# Side-chain swaps in a minibinder against the kinase RdoA

The target is RdoA, a Ser/Thr protein kinase from Bacillaceae: MKKEVESIFTSAVLHQGAAQYSVELESLKELAGFENFIYSGEAHGKTIVLRYCHSSHRTMEQIDAEMDWLHYLKRNGAAVCGPLPSVNGRLAEEIAVDGSEFYLSAFEMAEGKHVDINTNKENTTFFYRWGKAIGELHRLTKDYQPSAGTARRDDYMEMSSEVFADFLPDDPTLKQEVNHLIEVITALPKHSANYFLTHTDLHSGNFYYNGKRLWLFDFDDCAYHYLVHDLAMPLYYSLWKFTGTSTEQQAFAETFFTSLLAGYLSEYELSLLEIENLPLFLRLRDCDLFAILQKEWHGEMTEKQENMLSRMRHRIVQQQPVIDLPYETLYQAAKKMINQQ

The starting design is a 94-residue minibinder: MRELTPEERERLQRIAALLSEELKNDERETAGVSAFLNGPYIAVDTTSKSKRILEYIKEKSLEFLREHGLEGVSDESVELEELYLFNRISIRVV

Computed backbone of the complex, before any changes:
Amino acid sequence: MKKEVESIFTSAVLHQGAAQYSVELESLKELAGFENFIYSGEAHGKTIVLRYCHSSHRTMEQIDAEMDWLHYLKRNGAAVCGPLPSVNGRLAEEIAVDGSEFYLSAFEMAEGKHVDINTNKENTTFFYRWGKAIGELHRLTKDYQPSAGTARRDDYMEMSSEVFADFLPDDPTLKQEVNHLIEVITALPKHSANYFLTHTDLHSGNFYYNGKRLWLFDFDDCAYHYLVHDLAMPLYYSLWKFTGTSTEQQAFAETFFTSLLAGYLSEYELSLLEIENLPLFLRLRDCDLFAILQKEWHGEMTEKQENMLSRMRHRIVQQQPVIDLPYETLYQAAKKMINQQ
Amino acid sequence: MRELTPEERERLQRIAALLSEELKNDERETAGVSAFLNGPYIAVDTTSKSKRILEYIKEKSLEFLREHGLEGVSDESVELEELYLFNRISIRVV
Repeated sequence: MKKEVESIFTSAVLHQGAAQYSVELESLKELAGFENFIYSGEAHGKTIVLRYCHSSHRTMEQIDAEMDWLHYLKRNGAAVCGPLPSVNGRLAEEIAVDGSEFYLSAFEMAEGKHVDINTNKENTTFFYRWGKAIGELHRLTKDYQPSAGTARRDDYMEMSSEVFADFLPDDPTLKQEVNHLIEVITALPKHSANYFLTHTDLHSGNFYYNGKRLWLFDFDDCAYHYLVHDLAMPLYYSLWKFTGTSTEQQAFAETFFTSLLAGYLSEYELSLLEIENLPLFLRLRDCDLFAILQKEWHGEMTEKQENMLSRMRHRIVQQQPVIDLPYETLYQAAKKMINQQ
Repeated sequence: MRELTPEERERLQRIAALLSEELKNDERETAGVSAFLNGPYIAVDTTSKSKRILEYIKEKSLEFLREHGLEGVSDESVELEELYLFNRISIRVV
């Protein structure tokens, strides 16, 4: 979030937006946000979520495209935090602020609670349902036809290239490995069954779990991409958060991914060849996160932060995998789980 | 650092689980929060980036741990890690 954007997001902007959704001002609570200002509030006896997006982050056309997809998903029974209309009947509103704008959207509140993988390391039912939610999302999206006049969201690799251009340090060896990875990923075959609109950010912070279903939110980063990326993100960020020995991490990753993949394949088919590309997307996220952290920690770093970045750089430059999984074995195990229920 | 006995590990895991429930039920909790045993630490993860909320979680956690028999914990026991998507407050209990 740019400091200039934070300085212009005043209580007046917040309250003007809340009024457009009939939100009681005293009920407003700030929620976590990275590029957006996120609040919960009470409207007509229900808790809803307000998202304020500055025009420097997204265009109105990009937000409208996200809203069109979410509306379709909700209408077709997906467990998503669906978009809510304003008092004017629109799914997005504009708030002018001194020569710029905030775009405001509202969403249903997710059912359930946040789930931490470190307190759920063996919860295969949860992992299965996580994968099932992703598979349902992809099954429904395969048949999605955007409403007339809806702009196309960007391809993911265009967005990812901007992250590298902005944040990657001046390190020729690292830049060479990142550029090679981009070339390899961009050269992968695209077809109607493996490439369309994706969430791109399906880590545990972007859903609540009510014990039966995952309720997905934060579709802000949606982009056209290879579907396997939406399976890579759950694995990458679960490993990022994981605490334990290397042996425990390996065992967790195999159990986690087998159960996730079983849930996914119960709703949408991807071939073993597609799943075997997953290491490329783990590596892509490793590069993205390295670049982001280099920028965020550019001042004084703690010894722990320096060691973390050093290990990440070493892994990237040495072409070491984020995790080394027996994907064919896990794929066959996931298929068996589905056939046996 | 010394190895925990199985009995010590089980006790600390129970305390961490109780702390996790205490924090999740707190009215000031506005983001994901969870506590768990991590080697010689009880770790508290939160999605909050607010310095005020992090301080609150730290103080509440230290008080809770002291009430549950871990009377030696203090601000000097605490390490804060600012991570992508979450912050981790690690409290040394061994």

Every structure and outcome here comes from comparing computed models, and nothing has been measured.

## The site

The binder meets the target mainly through strands and loops. Its Y84 lies against a hydrophobic patch formed by target Y237, L289, I292 and L293, while its L85 touches target F34, H203 and Y237. The first strand, carrying S34, F36 and N38, runs past the target's polar loop residues D116, N118, T119 and T243. Binder D45 and E79 form salt bridges with target K241 and K304, respectively.

## D45T and E79D

Once D45T and E79D are introduced, the binder is predicted to hold the target far more loosely. In the starting design, D45 on the second strand pairs with target K241, despite lying near the like-charged target D116, and E79 on the third strand pairs with target K304. Threonine removes one charge and aspartate shortens the reach of the other. The candidate cannot be placed reliably, and this result alone cannot separate the swaps. Neither is kept.

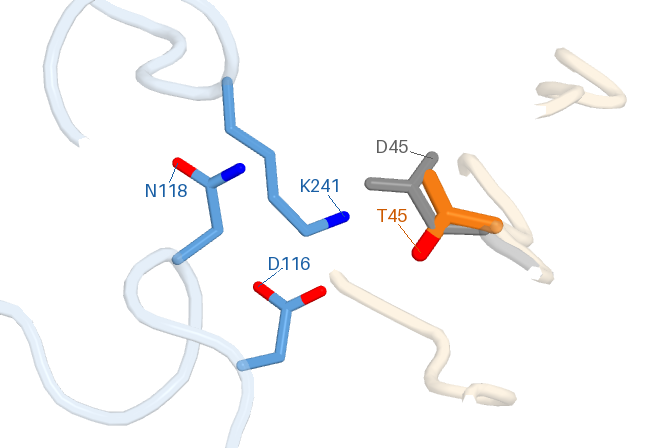
D45T is overlaid on the earlier pose, with the old side chain in gray, the new one in orange and target D116, N118 and K241 in blue. Only one of the repeated predictions is pictured each time, with dashes for its possible hydrogen bonds; the discussion ignores those that don't recur across predictions.

## E79D

With E79D alone, predicted affinity seems about the same as that of the starting design. The shorter acid still forms the salt bridge to target K304. This suggests that the previous loss comes from D45T, alone or in combination. The start remains the best design so far.

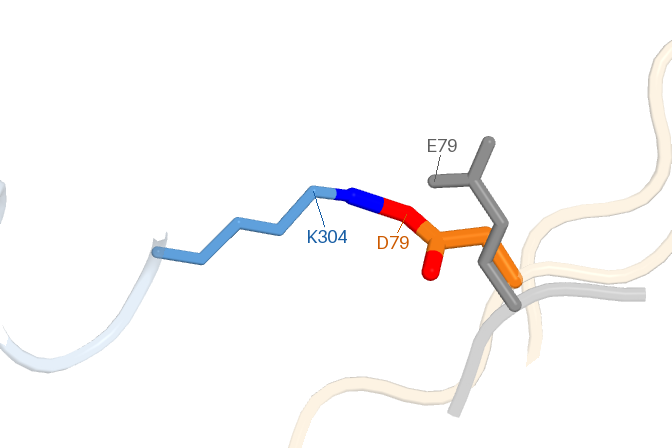
E79D is shown with target K304.

## S34R and E82Y

According to the model, S34R with E82Y likely diminishes binding greatly. Binder S34 originally rests against target D116, while E82 on the third strand only grazes target W297 and Q305. Both replacements are bulkier and could crowd the interface, but with no dependable arrangement of the complex, the cause stays open. Both are dropped.

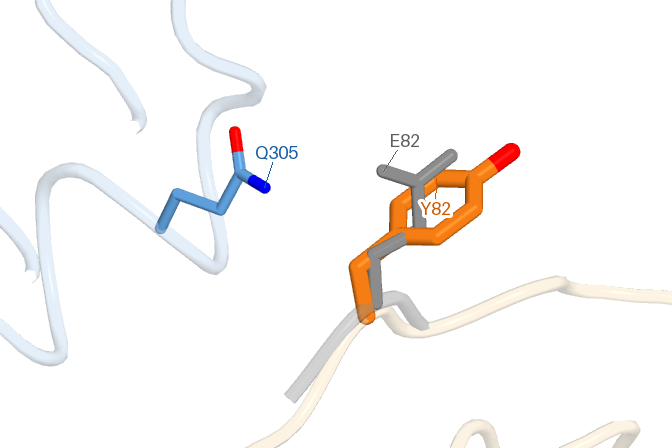
E82Y is overlaid on the earlier pose beside target Q305.

## N38S and F86M

The N38S and F86M pair is predicted to hurt binding badly. Beforehand, binder N38 touches target T243, and F86 on the fourth strand lies against target K241. Serine is shorter than asparagine, and methionine replaces a flat ring with a flexible chain, so either might loosen the fit. The model cannot settle on a placement, and the pair is set aside.

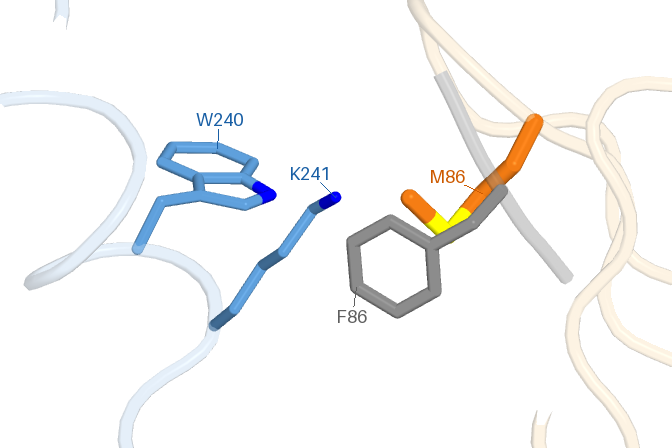
F86M is shown with target W240 and K241.

## T30I

Given T30I, computed binding stays roughly level. T30, in a binder loop, has no lasting contact with the target, and isoleucine just brushes target H114. The binder shifts, however: its R28 reaches target M109 and Y208, and its E29 meets target L31. Meanwhile, binder S34 leaves target D116, and binder F36 leaves target N118 and T119. These gains and losses may cancel, and T30 stays.

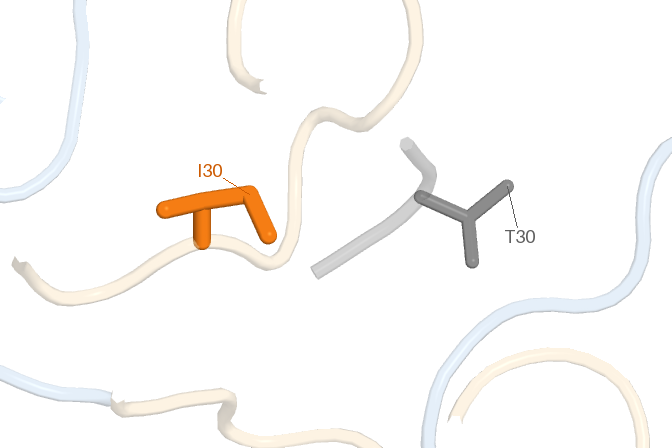
T30I is shown with the old binder overlaid on the new pose.

## Y84W

The model suggests that Y84W hinders recognition of the target. The binder's loop tyrosine sits among target Y237, L289, I292 and L293. Tryptophan suits hydrophobic surfaces in general, but its double ring may be too large for this one. That is an inference, since the candidate's position on the target is uncertain. The swap is not kept.

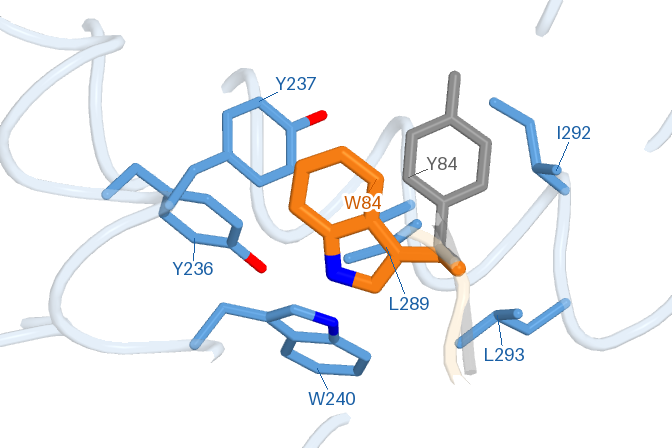
Y84W is overlaid on the earlier pose among target Y236, Y237, W240, L289, I292 and L293.

## D45K and E82F

With D45K and E82F in place, the binder is expected to bind much more loosely. Lysine at binder position 45 might suit target D116, but it puts a positive charge by target K241, the former salt-bridge partner. Phenylalanine adds a ring at position 82, where glutamate makes little contact. No trustworthy complex emerges. Both positions also feature in earlier losses, always with a second swap, so neither can be blamed with certainty. The starting design stands.

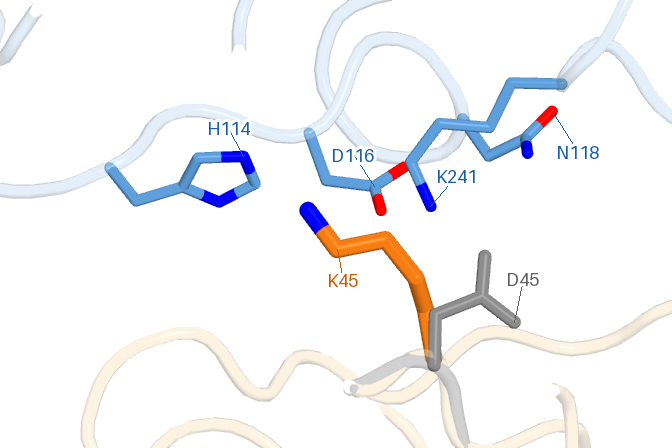
D45K is overlaid on the earlier pose near target H114, D116, N118 and K241.

## F36T

The F36T candidate's predicted affinity appears far higher than that of the best design so far. On the binder's first strand, phenylalanine lies against target N118, T119 and T243, all polar. Threonine keeps the N118 contact and forms a hydrogen bond to T243. Its neighbours gain hydrogen bonds too, binder S34 to target D116 and binder N38 to the backbone of target G244.

A small polar residue that favors strands plausibly lets this whole edge seat better. Binder D45 trades its salt bridge with target K241 for simple packing, so that bridge is apparently not indispensable. F36T is carried forward.

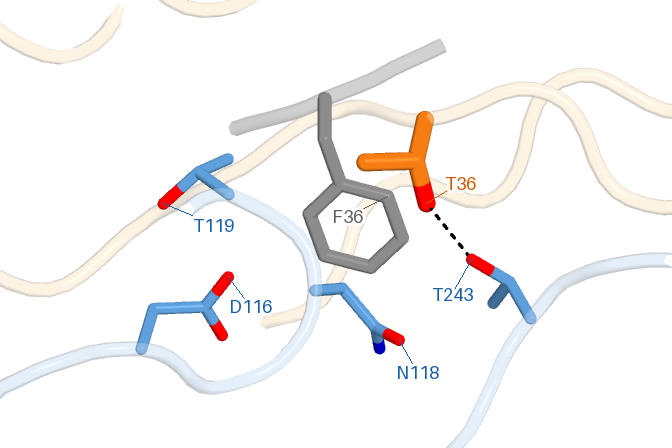
F36T is shown with target D116, N118, T119 and T243.

## L37F

From what the model says, L37F likely weakens binding sharply relative to the F36T design. Binder L37 lightly touches target T243 and G244, whereas phenylalanine finds no consistent partner. The hydrogen bond from binder N38 to target G244 also disappears. The ring may disturb how the strand sits, though these small changes do not fully explain so large a loss. Leucine stays.

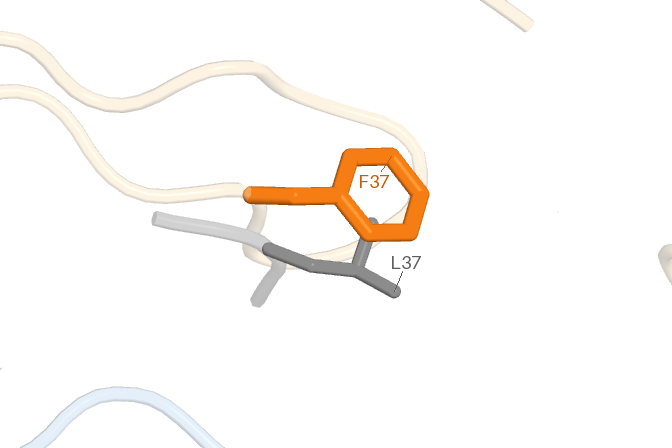
L37F is shown with no target residue close enough to draw.

## T47Y

The T47Y swap helps predicted binding. Threonine in this binder loop makes no stable contact with the target. Tyrosine reaches target H114, G205 and K241, and hydrogen-bonds to target S204 and the G205 backbone. Its long ring and polar tip probably bridge a gap that threonine cannot. Elsewhere, binder D45 regains its salt bridge to target K241, while binder Y84 loses its packing and backbone hydrogen bond with target W240. T47Y joins F36T in the best design so far.

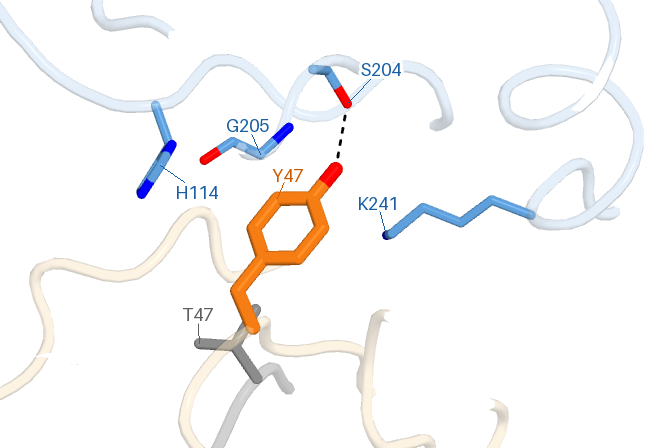
T47Y is shown with target H114, S204, G205 and K241.

## L83F and R88Y

Given L83F and R88Y, modelled binding drops steeply. L83, on the binder's third strand, touches target M308 and hydrogen-bonds through its backbone to target W240. R88, on the fourth strand, hydrogen-bonds to the backbone of target K241. Rigid rings could crowd the first site or break the bond at the second, but the candidate's placement is too uncertain to tell. Neither swap is kept.

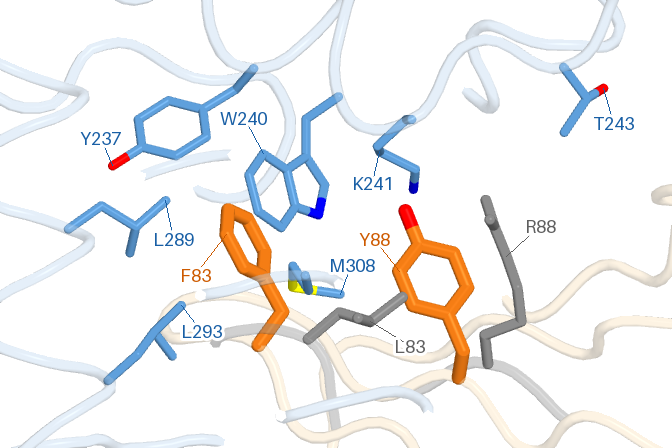
L83F and R88Y are shown with target Y237, W240, K241, T243, L289, L293 and M308.

## Y84H and L85P

The model suggests that Y84H with L85P enhances recognition of the target. In the best design so far, binder Y84 contacts target F34, Y237, L289 and I292 and hydrogen-bonds to target R285. Histidine gives up Y237 and R285, keeps the rest, and adds packing and a hydrogen bond with target E296. Its backbone bond to target W240 returns, and binder L83 now also leans on W240.

Proline at binder position 85 retains leucine's contacts with target H203 and Y237. The smaller ring at 84 may fit better, and proline may stiffen the loop, but neither is tested alone. Both are carried forward.

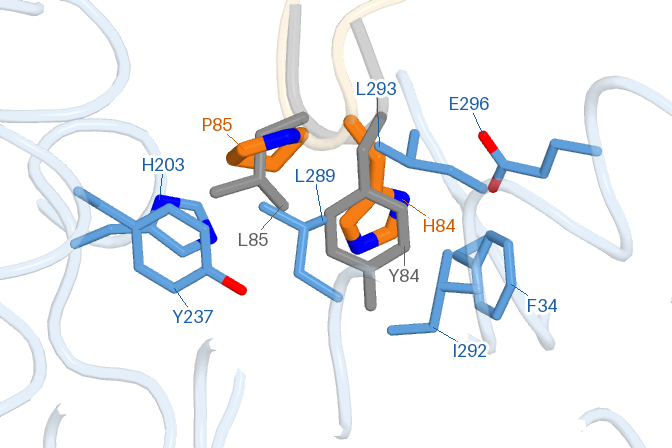
Y84H and L85P are shown with target F34, H203, Y237, L289, I292, L293 and E296.

## R9E

Once R9E is made, the binder is predicted to bind much as before. Position 9 lies on the binder's first helix, and neither side chain holds a contact with the target, which probably explains why reversing the charge matters so little. R9 stays.

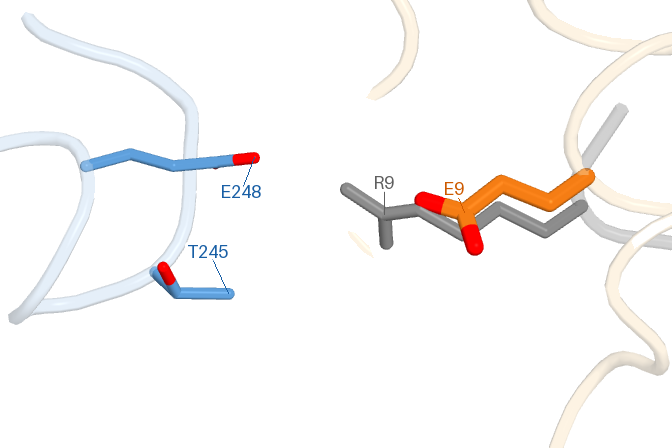
R9E is shown with target T245 and E248.

## E27G

The E27G candidate's computed affinity seems to match that of the best design so far. This binder loop position engages the target with neither glutamate nor glycine, so removing the side chain appears to cost little. The swap is left out.

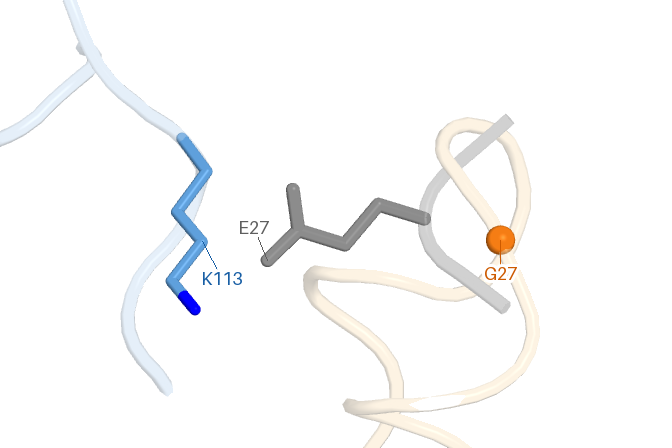
E27G is shown with target K113.

## N38D

By the model's account, N38D likely has little effect on binding. Aspartate is close to asparagine in shape and rests against target T243 just as it does, with no new partner for the added charge. The binder keeps N38.

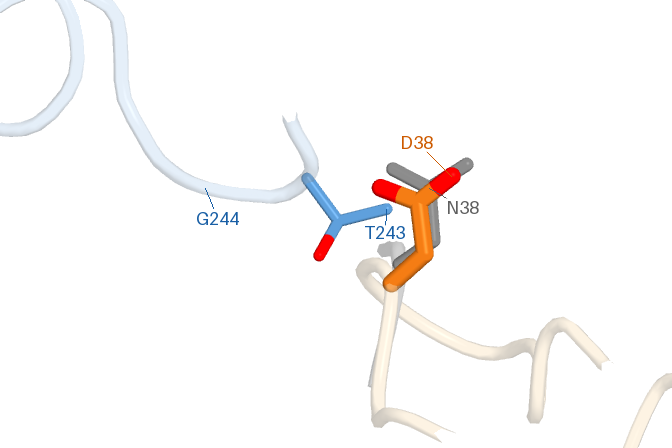
N38D is shown with target T243 and G244.

## The resulting design

The best design overall carries F36T, T47Y, Y84H and L85P, and is predicted to bind far better than the start.

Its sequence is: MRELTPEERERLQRIAALLSEELKNDERETAGVSATLNGPYIAVDTYSKSKRILEYIKEKSLEFLREHGLEGVSDESVELEELHPFNRISIRVV

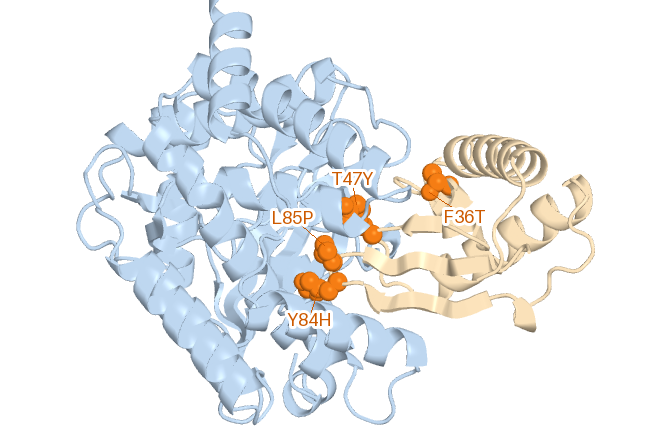
The final complex shows the target in pale blue and the binder in pale orange, with the side chains changed from the start as orange spheres.

## What RdoA wants from a binder

The predictions favor small hydrogen-bonding side chains on the binder's first strand, with S34 facing target D116 and T36 facing target T243. At binder position 47, they favor a tyrosine that reaches target H114, S204 and G205. Around the hydrophobic patch, they prefer the binder's L83, H84 and P85 together, combining compact packing with hydrogen bonds to target W240 and E296.

The target's lysines support the rest of the modelled interface. Binder D45, F86 and R88 gather around target K241, and an acid of either length at binder position 79 pairs with target K304.

The predictions disfavor enlarging binder position 37 to phenylalanine or 84 to tryptophan. Paired swaps also counsel caution about removing the acid at 45, adding bulk at 34, 82 or 83, or replacing F86 or R88, although individual blame there is unresolved. The swaps tried at binder positions 9, 27 and 30, like N38D, make little predicted difference.